Nanobody mutations against a DUF1033 family protein

Target, a DUF1033 family protein from Bacilli: MYEVIYMKADFEPWWMFEGWEEEVLSRQTFFDECHAMNFLEETLSNLRVKYKNESVKKNCFFAFWSENEKLSCEACSDDLQIYHGIILLFEGRPYSKWK

Starting nanobody, numbered sequentially: DVQLVESGGGLVQPGGSLRLSCAYSGSISNFDSTDWYRQAPGKERELVAGIRLEIFRPADSTNYADSVKGRFTISRDSAKNTVYLQMNSLKPEDTAVYYCNAKYIGRGELYDYWGQGTQVTVSS

Here is the predicted structure of the unmutated complex.
């Protein structure tokens, strides 16, 4: 089972800090790899139109951001950069090809 | 330090048009949703139109109150950090103070911001 995860957090999705699942805003589930990859490519294309910055790790973690999208907080000494994260999971784990 | 500023209100004759603007300022510019509400004297505030940021789809989704469908159009200009409400075929019943409301979801919290409002008066 494949999942395309959307999360919004003050860290990139590849860190997977404890509790990262609480930052998940939506997910789409697929049985078939081809459908999952097509959906992922469409999602990435849409995000590339909306966000100027992108970083990719291991072809399954994608971070998108705008430098002016930050959250301020009274306890913080600085504003927190917000990242729009996409994760491709297979069987509940970061996707990786066996080859 | 996020502020919403409405503008574009005024006096117009029935059948006329106005374009309202909701300009964002501050450290957030990519709101998850922006809604226009209106409130006439002695009435409850009502939703007029909304636009929501879509991640999995190319176009943002929009919704309208039945009373304004076909006459009002909501749109977003991300480069200008502004949401517009184009109001055509205005009727006296559209007279109200119009407010923009923007919602942001971040770090598991919902942030909710309101503008001060702009008056729209439709009268002959």
């Amino acid at each position: 089972m494949y999942e395309v995860i959307y999360m919004k957090a003050d860290f990139e999705p590849w860190w997977m800090f404890e509790g990262w699942e609480e930052e998940v805003l939506s997910r789409q589930t697929f049985f078939d790899e081809c459908h999952a990859m097509n959906f992922l490519e469409e999602t990435l294309s849409n995000l590339r139109v909306k966000y100027k910055n992108e970083s990719v790790k291991k072809n399954c973690f994608f971070a998108f951001w705008s430098e002016n999208e930050k959250l301020s907080c009274e306890a913080c000494s600085d504003d927190l950069q917000i990242y729009h994260g996409i994760i491709l999971l297979f069987e509940g784990r970061p996707y990786s090809k066996w080859k | 330090d996020v502020q919403l500023v409405e503008s574009g209100g005024g006096l117009v004759q029935p059948g006329g048009s106005l374009r309202l603007s909701c300009a964002y300022s501050g450290s957030i510019s990519n709101f998850d949703s922006t809604d226009w509400y209106r409130q006439a004297p002695g009435k409850e505030r009502e939703l007029v139109a909304g636009i929501r940021l879509e991640i999995f789809r190319p176009a943002d989704s929009t919704n309208y109150a039945d009373s304004v469908k076909g006459r009002f159009t909501i749109s977003r200009d991300s480069a200008k950090n502004t949401v517009y409400l184009q109001m055509n075929s205005l009727k006296p019943e559209d007279t109200a103070v119009y407010y923009c409301n923007a919602k942001y979801i971040g770090r598991g919290e919902l942030y909710d911001y309101w503008g001060q409002g702009t008056q729209v008066t439709v009268s002959s």

All structures and binding changes here were computed predictions, not measurements.

The starting nanobody served as the template for I28S+G108L. I28 in CDR1 had rested against target L71, and the backbone of G108 in CDR3 had hydrogen-bonded to target E23. The design was predicted to bind less tightly than the template. S28 made a backbone hydrogen bond with target N68, but L108 found no lasting partner. Binder I105 and R107 left target L25, L71 and L80, suggesting that CDR3 had shifted.

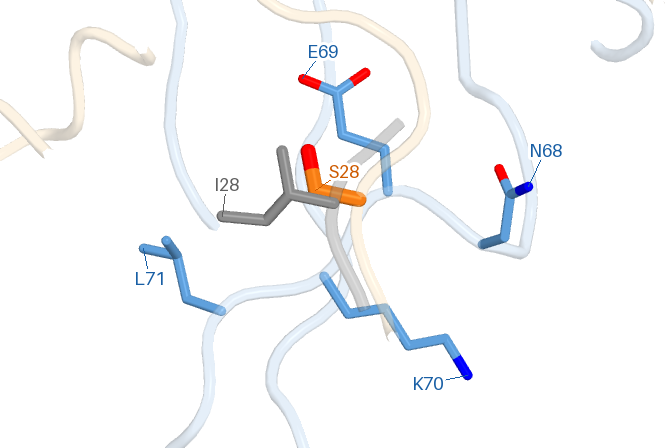
I28S near target N68, E69, K70 and L71, with the old side chain gray, the new one orange and target residues blue. Dashes in these pictures mark polar contacts in a single prediction; the text follows the consensus of the predictions, so the two can differ.

I55W+F56L changed CDR2, where I55 had touched target Y6 and L47, and F56 had lain among target Y6, S26, Q28, F39 and T43. The pair produced a loss in modelled binding. W55 reached target Y6, Y51 and H84, while L56 kept only Y6 of its former partners, probably leaving that patch underfilled. Binder D60 also lost its salt bridge to target K50.

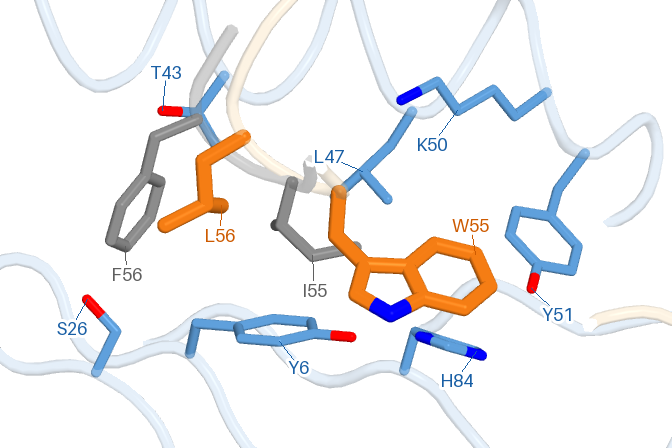
I55W+F56L among target Y6, S26, T43, L47, Y51 and H84.

S29H+Y104S replaced S29 in CDR1, hydrogen-bonded to target N68, and Y104 in CDR3, which had hydrogen-bonded to target E69 and leaned on E69 and L71. The prediction classed the design as affinity-reducing. H29 only grazed target N68 and E69, and S104 bonded to target K8 instead, apparently a poor trade for the ring's contacts.

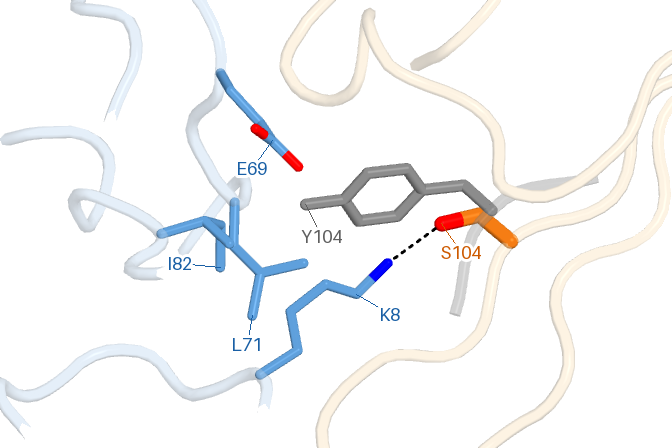
Y104S near target K8, E69, L71 and I82.

Y104L+Y111F altered both CDR3 tyrosines lying against target L71, including the one bonded to E69. The computed consequence was greatly weakened binding. The nanobody could not be placed reliably, so no contacts were available to explain the loss.

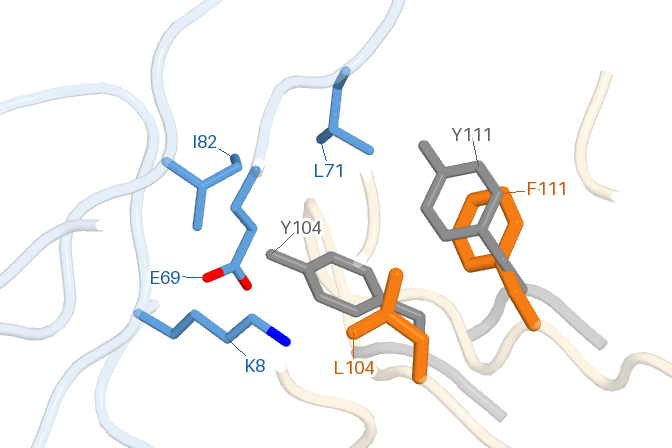
Y104L+Y111F with target K8, E69, L71 and I82.

R57K+E109R changed R57 in CDR2, which had brushed target N46 and K50, and E109 in CDR3, which had no stable contact. The design was expected to bind about as well as the template, which was retained. K57 stayed peripheral and R109 found no partner, which may explain why even a charge reversal was tolerated.

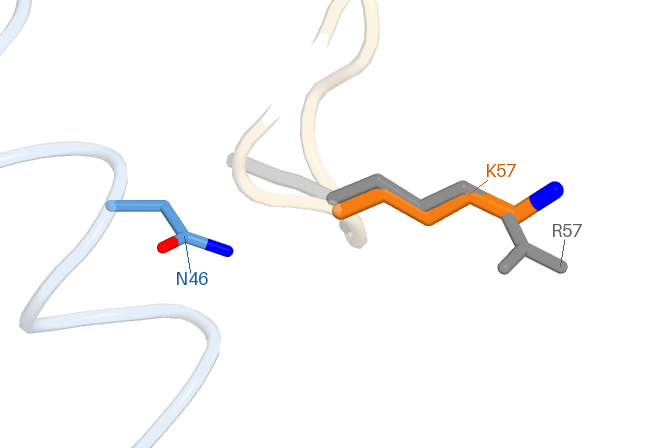
R57K beside target N46.

F56W+G106V enlarged the ring facing target Y6, F39 and T43 and added a side chain at G106 in CDR3, which had scarcely reached target L71. The design was predicted to bind more tightly and became the template. W56 added target V4, R27 and I86 and a hydrogen bond to S26, while V106 settled against target K8, L71 and I82. Either could have helped by burying more nonpolar surface.

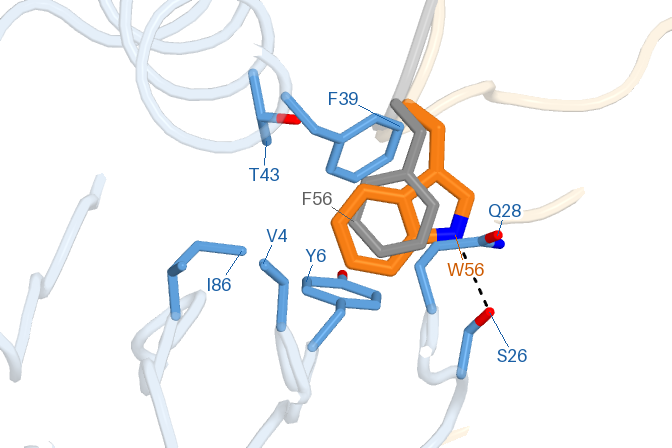
F56W among target V4, Y6, S26, Q28, F39, T43 and I86.

Y104E+Y111W replaced Y104, now against target K8 and still bonded to E69, and Y111, against target L71. Introduced into the template, the mutations lowered predicted binding. W111 kept its contact. E104 formed a salt bridge with target K8 but sat close to E69, where repulsion between the acids may have outweighed it.

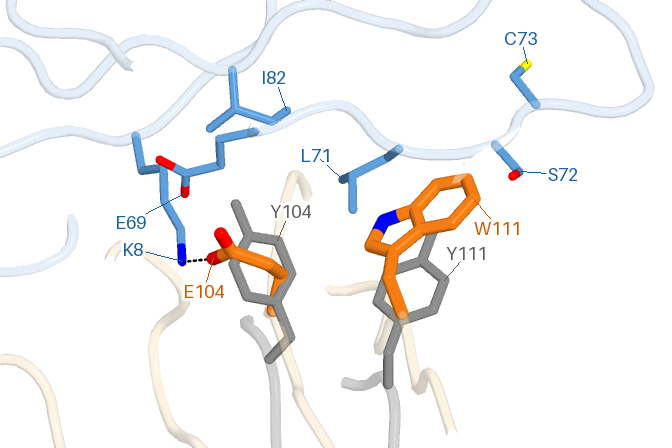
Y104E+Y111W near target K8, E69, L71 and I82.

W56F+R57Q restored phenylalanine at the broad patch around target Y6 and replaced R57, whose backbone now bonded to target K50. The design was classed as affinity-neutral in the prediction, and the template stayed. F56 held most of the patch without the hydrogen bond to target S26, and Q57 made only glancing contact. Either ring seemed adequate, hinting that G106V had mattered more in the earlier gain.

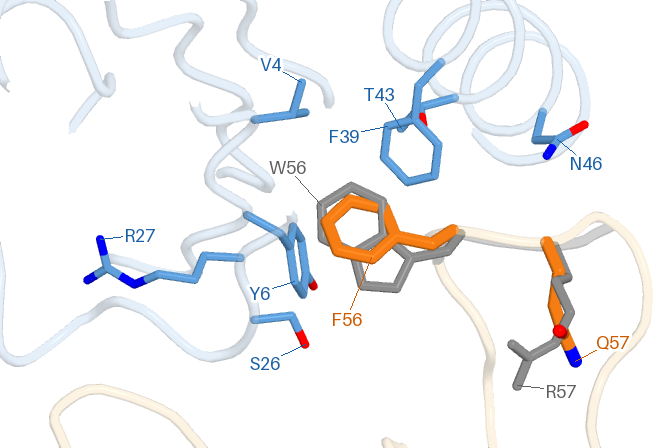
W56F+R57Q with target V4, Y6, S26, R27, F39, T43 and N46.

P58Q+Y104L changed the CDR2 proline resting on target N46 and the tyrosine engaging target K8 and E69. The result was much weaker modelled binding. Q58 still met target N46, but L104 merely skimmed K8 and I82. Losing the tyrosine's reach and hydroxyl was the likelier cause, though removing proline could also have loosened CDR2.

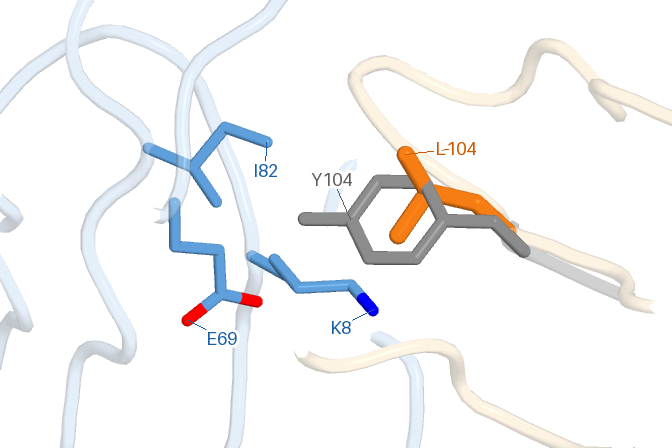
Y104L near target K8, E69 and I82.

S27K+S29Y replaced two CDR1 serines: S27 had paired with the backbone of target K70, and S29 now only brushed target N68. Versus the template, this design was predicted to bind better, and it was carried forward. K27 kept the backbone bond and also lay against target K70, while Y29 covered target Y51, S66 and N68. Binder I28 and N30 gained hydrogen bonds to target N68 and Y51, respectively, suggesting a better seated loop.

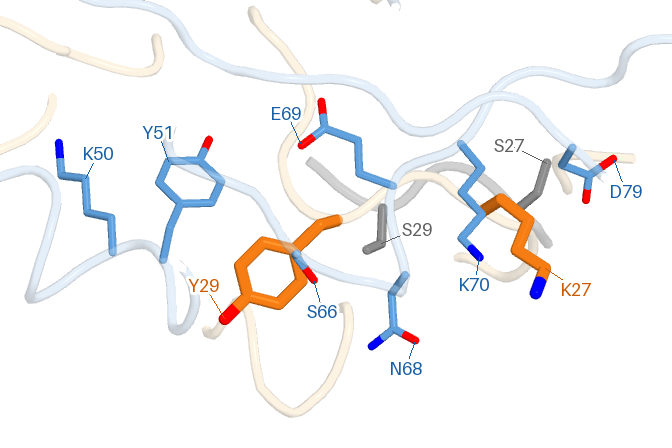
S27K+S29Y with target Y51, S66, N68, K70 and D79.

R57N+Y104L changed R57, backbone-bonded to target K50, and Y104, bonded to target E69. The design was expected to bind far less tightly than the template. N57 preserved its bond, whereas L104 lost target E69. All three designs containing Y104L had fallen steeply, which implicated the leucine, although it was never tested alone.

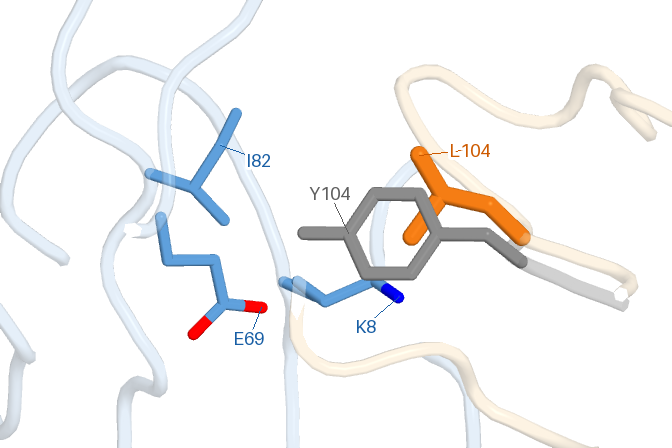
Y104L beside target K8, E69 and I82.

D32N+G108R removed the CDR1 charge paired with target K8 and lengthened G108, by then only lightly touching target E23. Together they produced a loss in computed binding. R108 formed a salt bridge with target E22, but N32 offered target K8 only a neutral hydrogen bond, and CDR1 lost contacts with target Y51 and N68. The aspartate's charge may have anchored that loop.

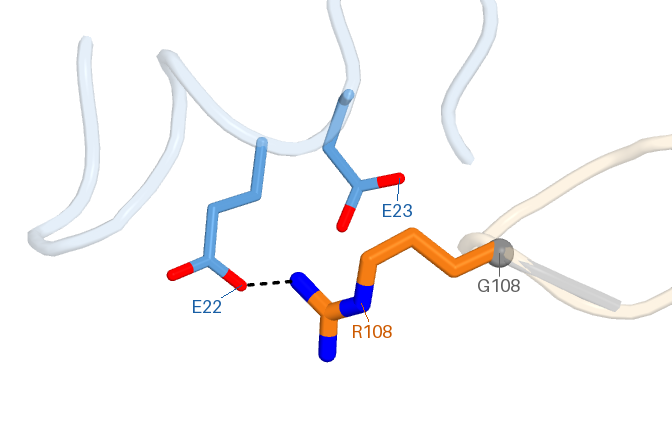
G108R near target E22 and E23.

I105Y+G108R combined the same arginine near target E23 with a change at I105, whose backbone had bonded to target K8. The prediction classed this design as affinity-enhancing, and it became the template. Y105 kept the bond and reached target L25, while R108 lay against target E22 and formed a salt bridge with E23. Binder K27 also paired with target D79. Added packing and complementary charge were both plausible contributors.

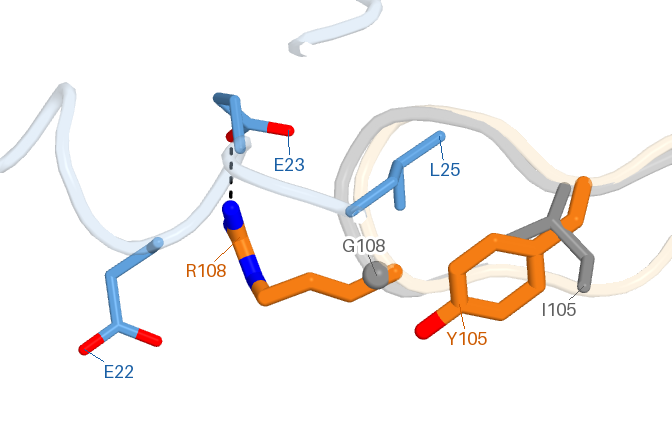
I105Y+G108R with target E22, E23 and L25.

K27H+V106Y replaced K27, which had engaged target K70 and D79, and V106, nestled against target K8, L71 and I82. The predicted consequence was weakened binding. H27 traded the salt bridge for a hydrogen bond and lost the backbone pairing. Y106 added target A9 and D10, but its CDR3 neighbors lost packing against target L25, L71 and E22, so the larger ring may have displaced them.

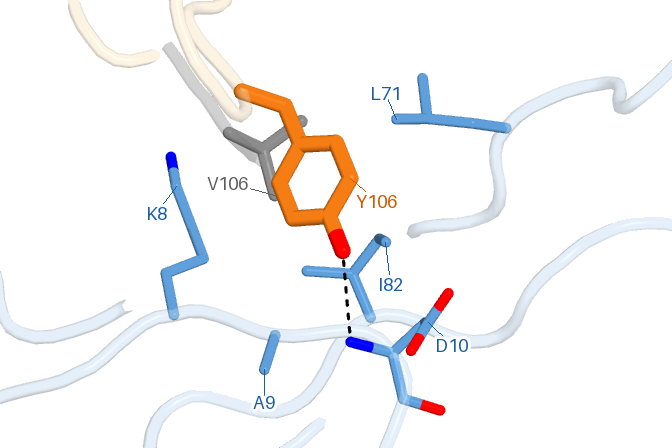
V106Y among target K8, A9, D10, L71 and I82.

D32L+Y111F replaced the aspartate paired with target K8 and the tyrosine on target L71. The design was modelled as binding worse than the template. F111 kept its contact, but L32 had no steady partner, and CDR1 lost contacts with target K70 and Y51. As with D32N, this pointed to the missing salt bridge.

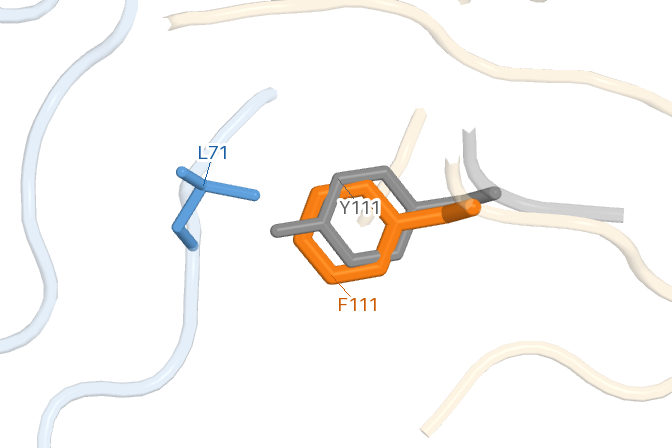
Y111F beside target L71.

I55L+R57D changed I55, against target Y6 and L47, and R57, loosely adjoining target N46 and K50. The design was predicted to bind far less tightly than the template. L55 lost target L47, and binder W56 lost target R27 and I86. D57 made a backbone bond to target K50, but binder D60 lost its salt bridge there. Altered branching at 55 or a second acid near D60 could have unsettled CDR2.

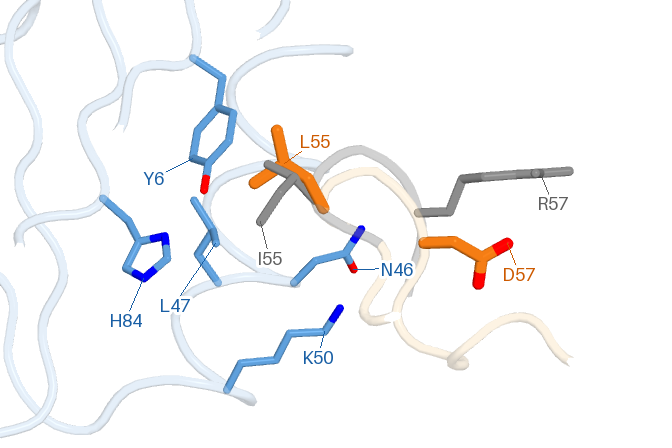
I55L+R57D with target Y6, N46, L47, K50 and H84.

P58D+Y111H replaced the residues resting on target N46 and L71, respectively. In the template, they produced a loss in predicted binding. Both new side chains made only faint contact, and CDR1 lost contacts with target K70 and Y51. These more polar residues probably packed less well.

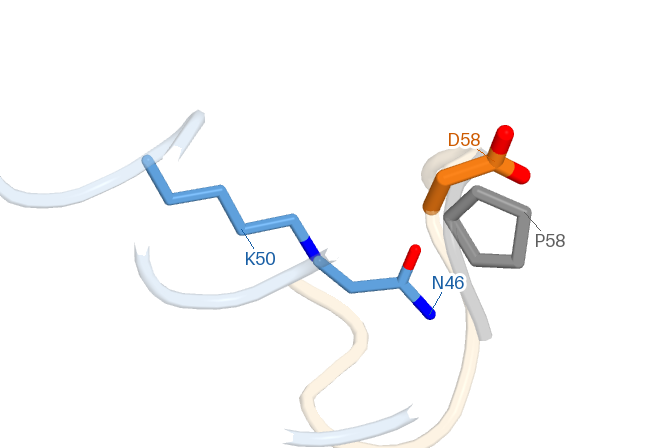
P58D near target N46 and K50.

The best design carried S27K+S29Y+F56W+I105Y+G106V+G108R and was predicted to bind far better than the starting nanobody, with a confidently modelled interface.

Final nanobody: DVQLVESGGGLVQPGGSLRLSCAYSGKIYNFDSTDWYRQAPGKERELVAGIRLEIWRPADSTNYADSVKGRFTISRDSAKNTVYLQMNSLKPEDTAVYYCNAKYYVRRELYDYWGQGTQVTVSS

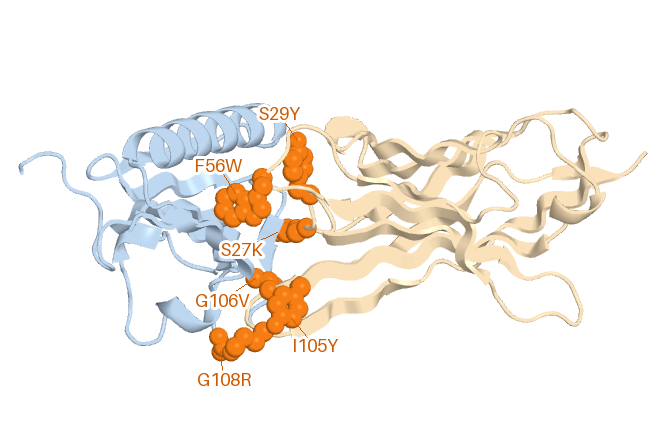
The final complex, with the target pale blue, the binder pale orange and side chains that differ from the start as orange spheres.

Because mutations came in pairs, preferences at single positions remained inferences. In CDR1, the predictions favored an acid at 32 for target K8, lysine at 27 near target K70 and D79, and tyrosine at 29 against target Y51. In CDR2, they favored isoleucine at 55 and an aromatic ring at 56 around target Y6, with proline at 58 and the salt bridge from binder D60 to target K50 intact. In CDR3, they favored tyrosine at 104 for target E69, tyrosine at 105 for target L25, a compact valine at 106 and tyrosine at 111 for target L71, and arginine at 108 for target E22 and E23. They disfavored designs that neutralized 32, put leucine at 56 or 108 or tyrosine at 106, added acids at 57 or 58, or replaced Y104, above all with leucine.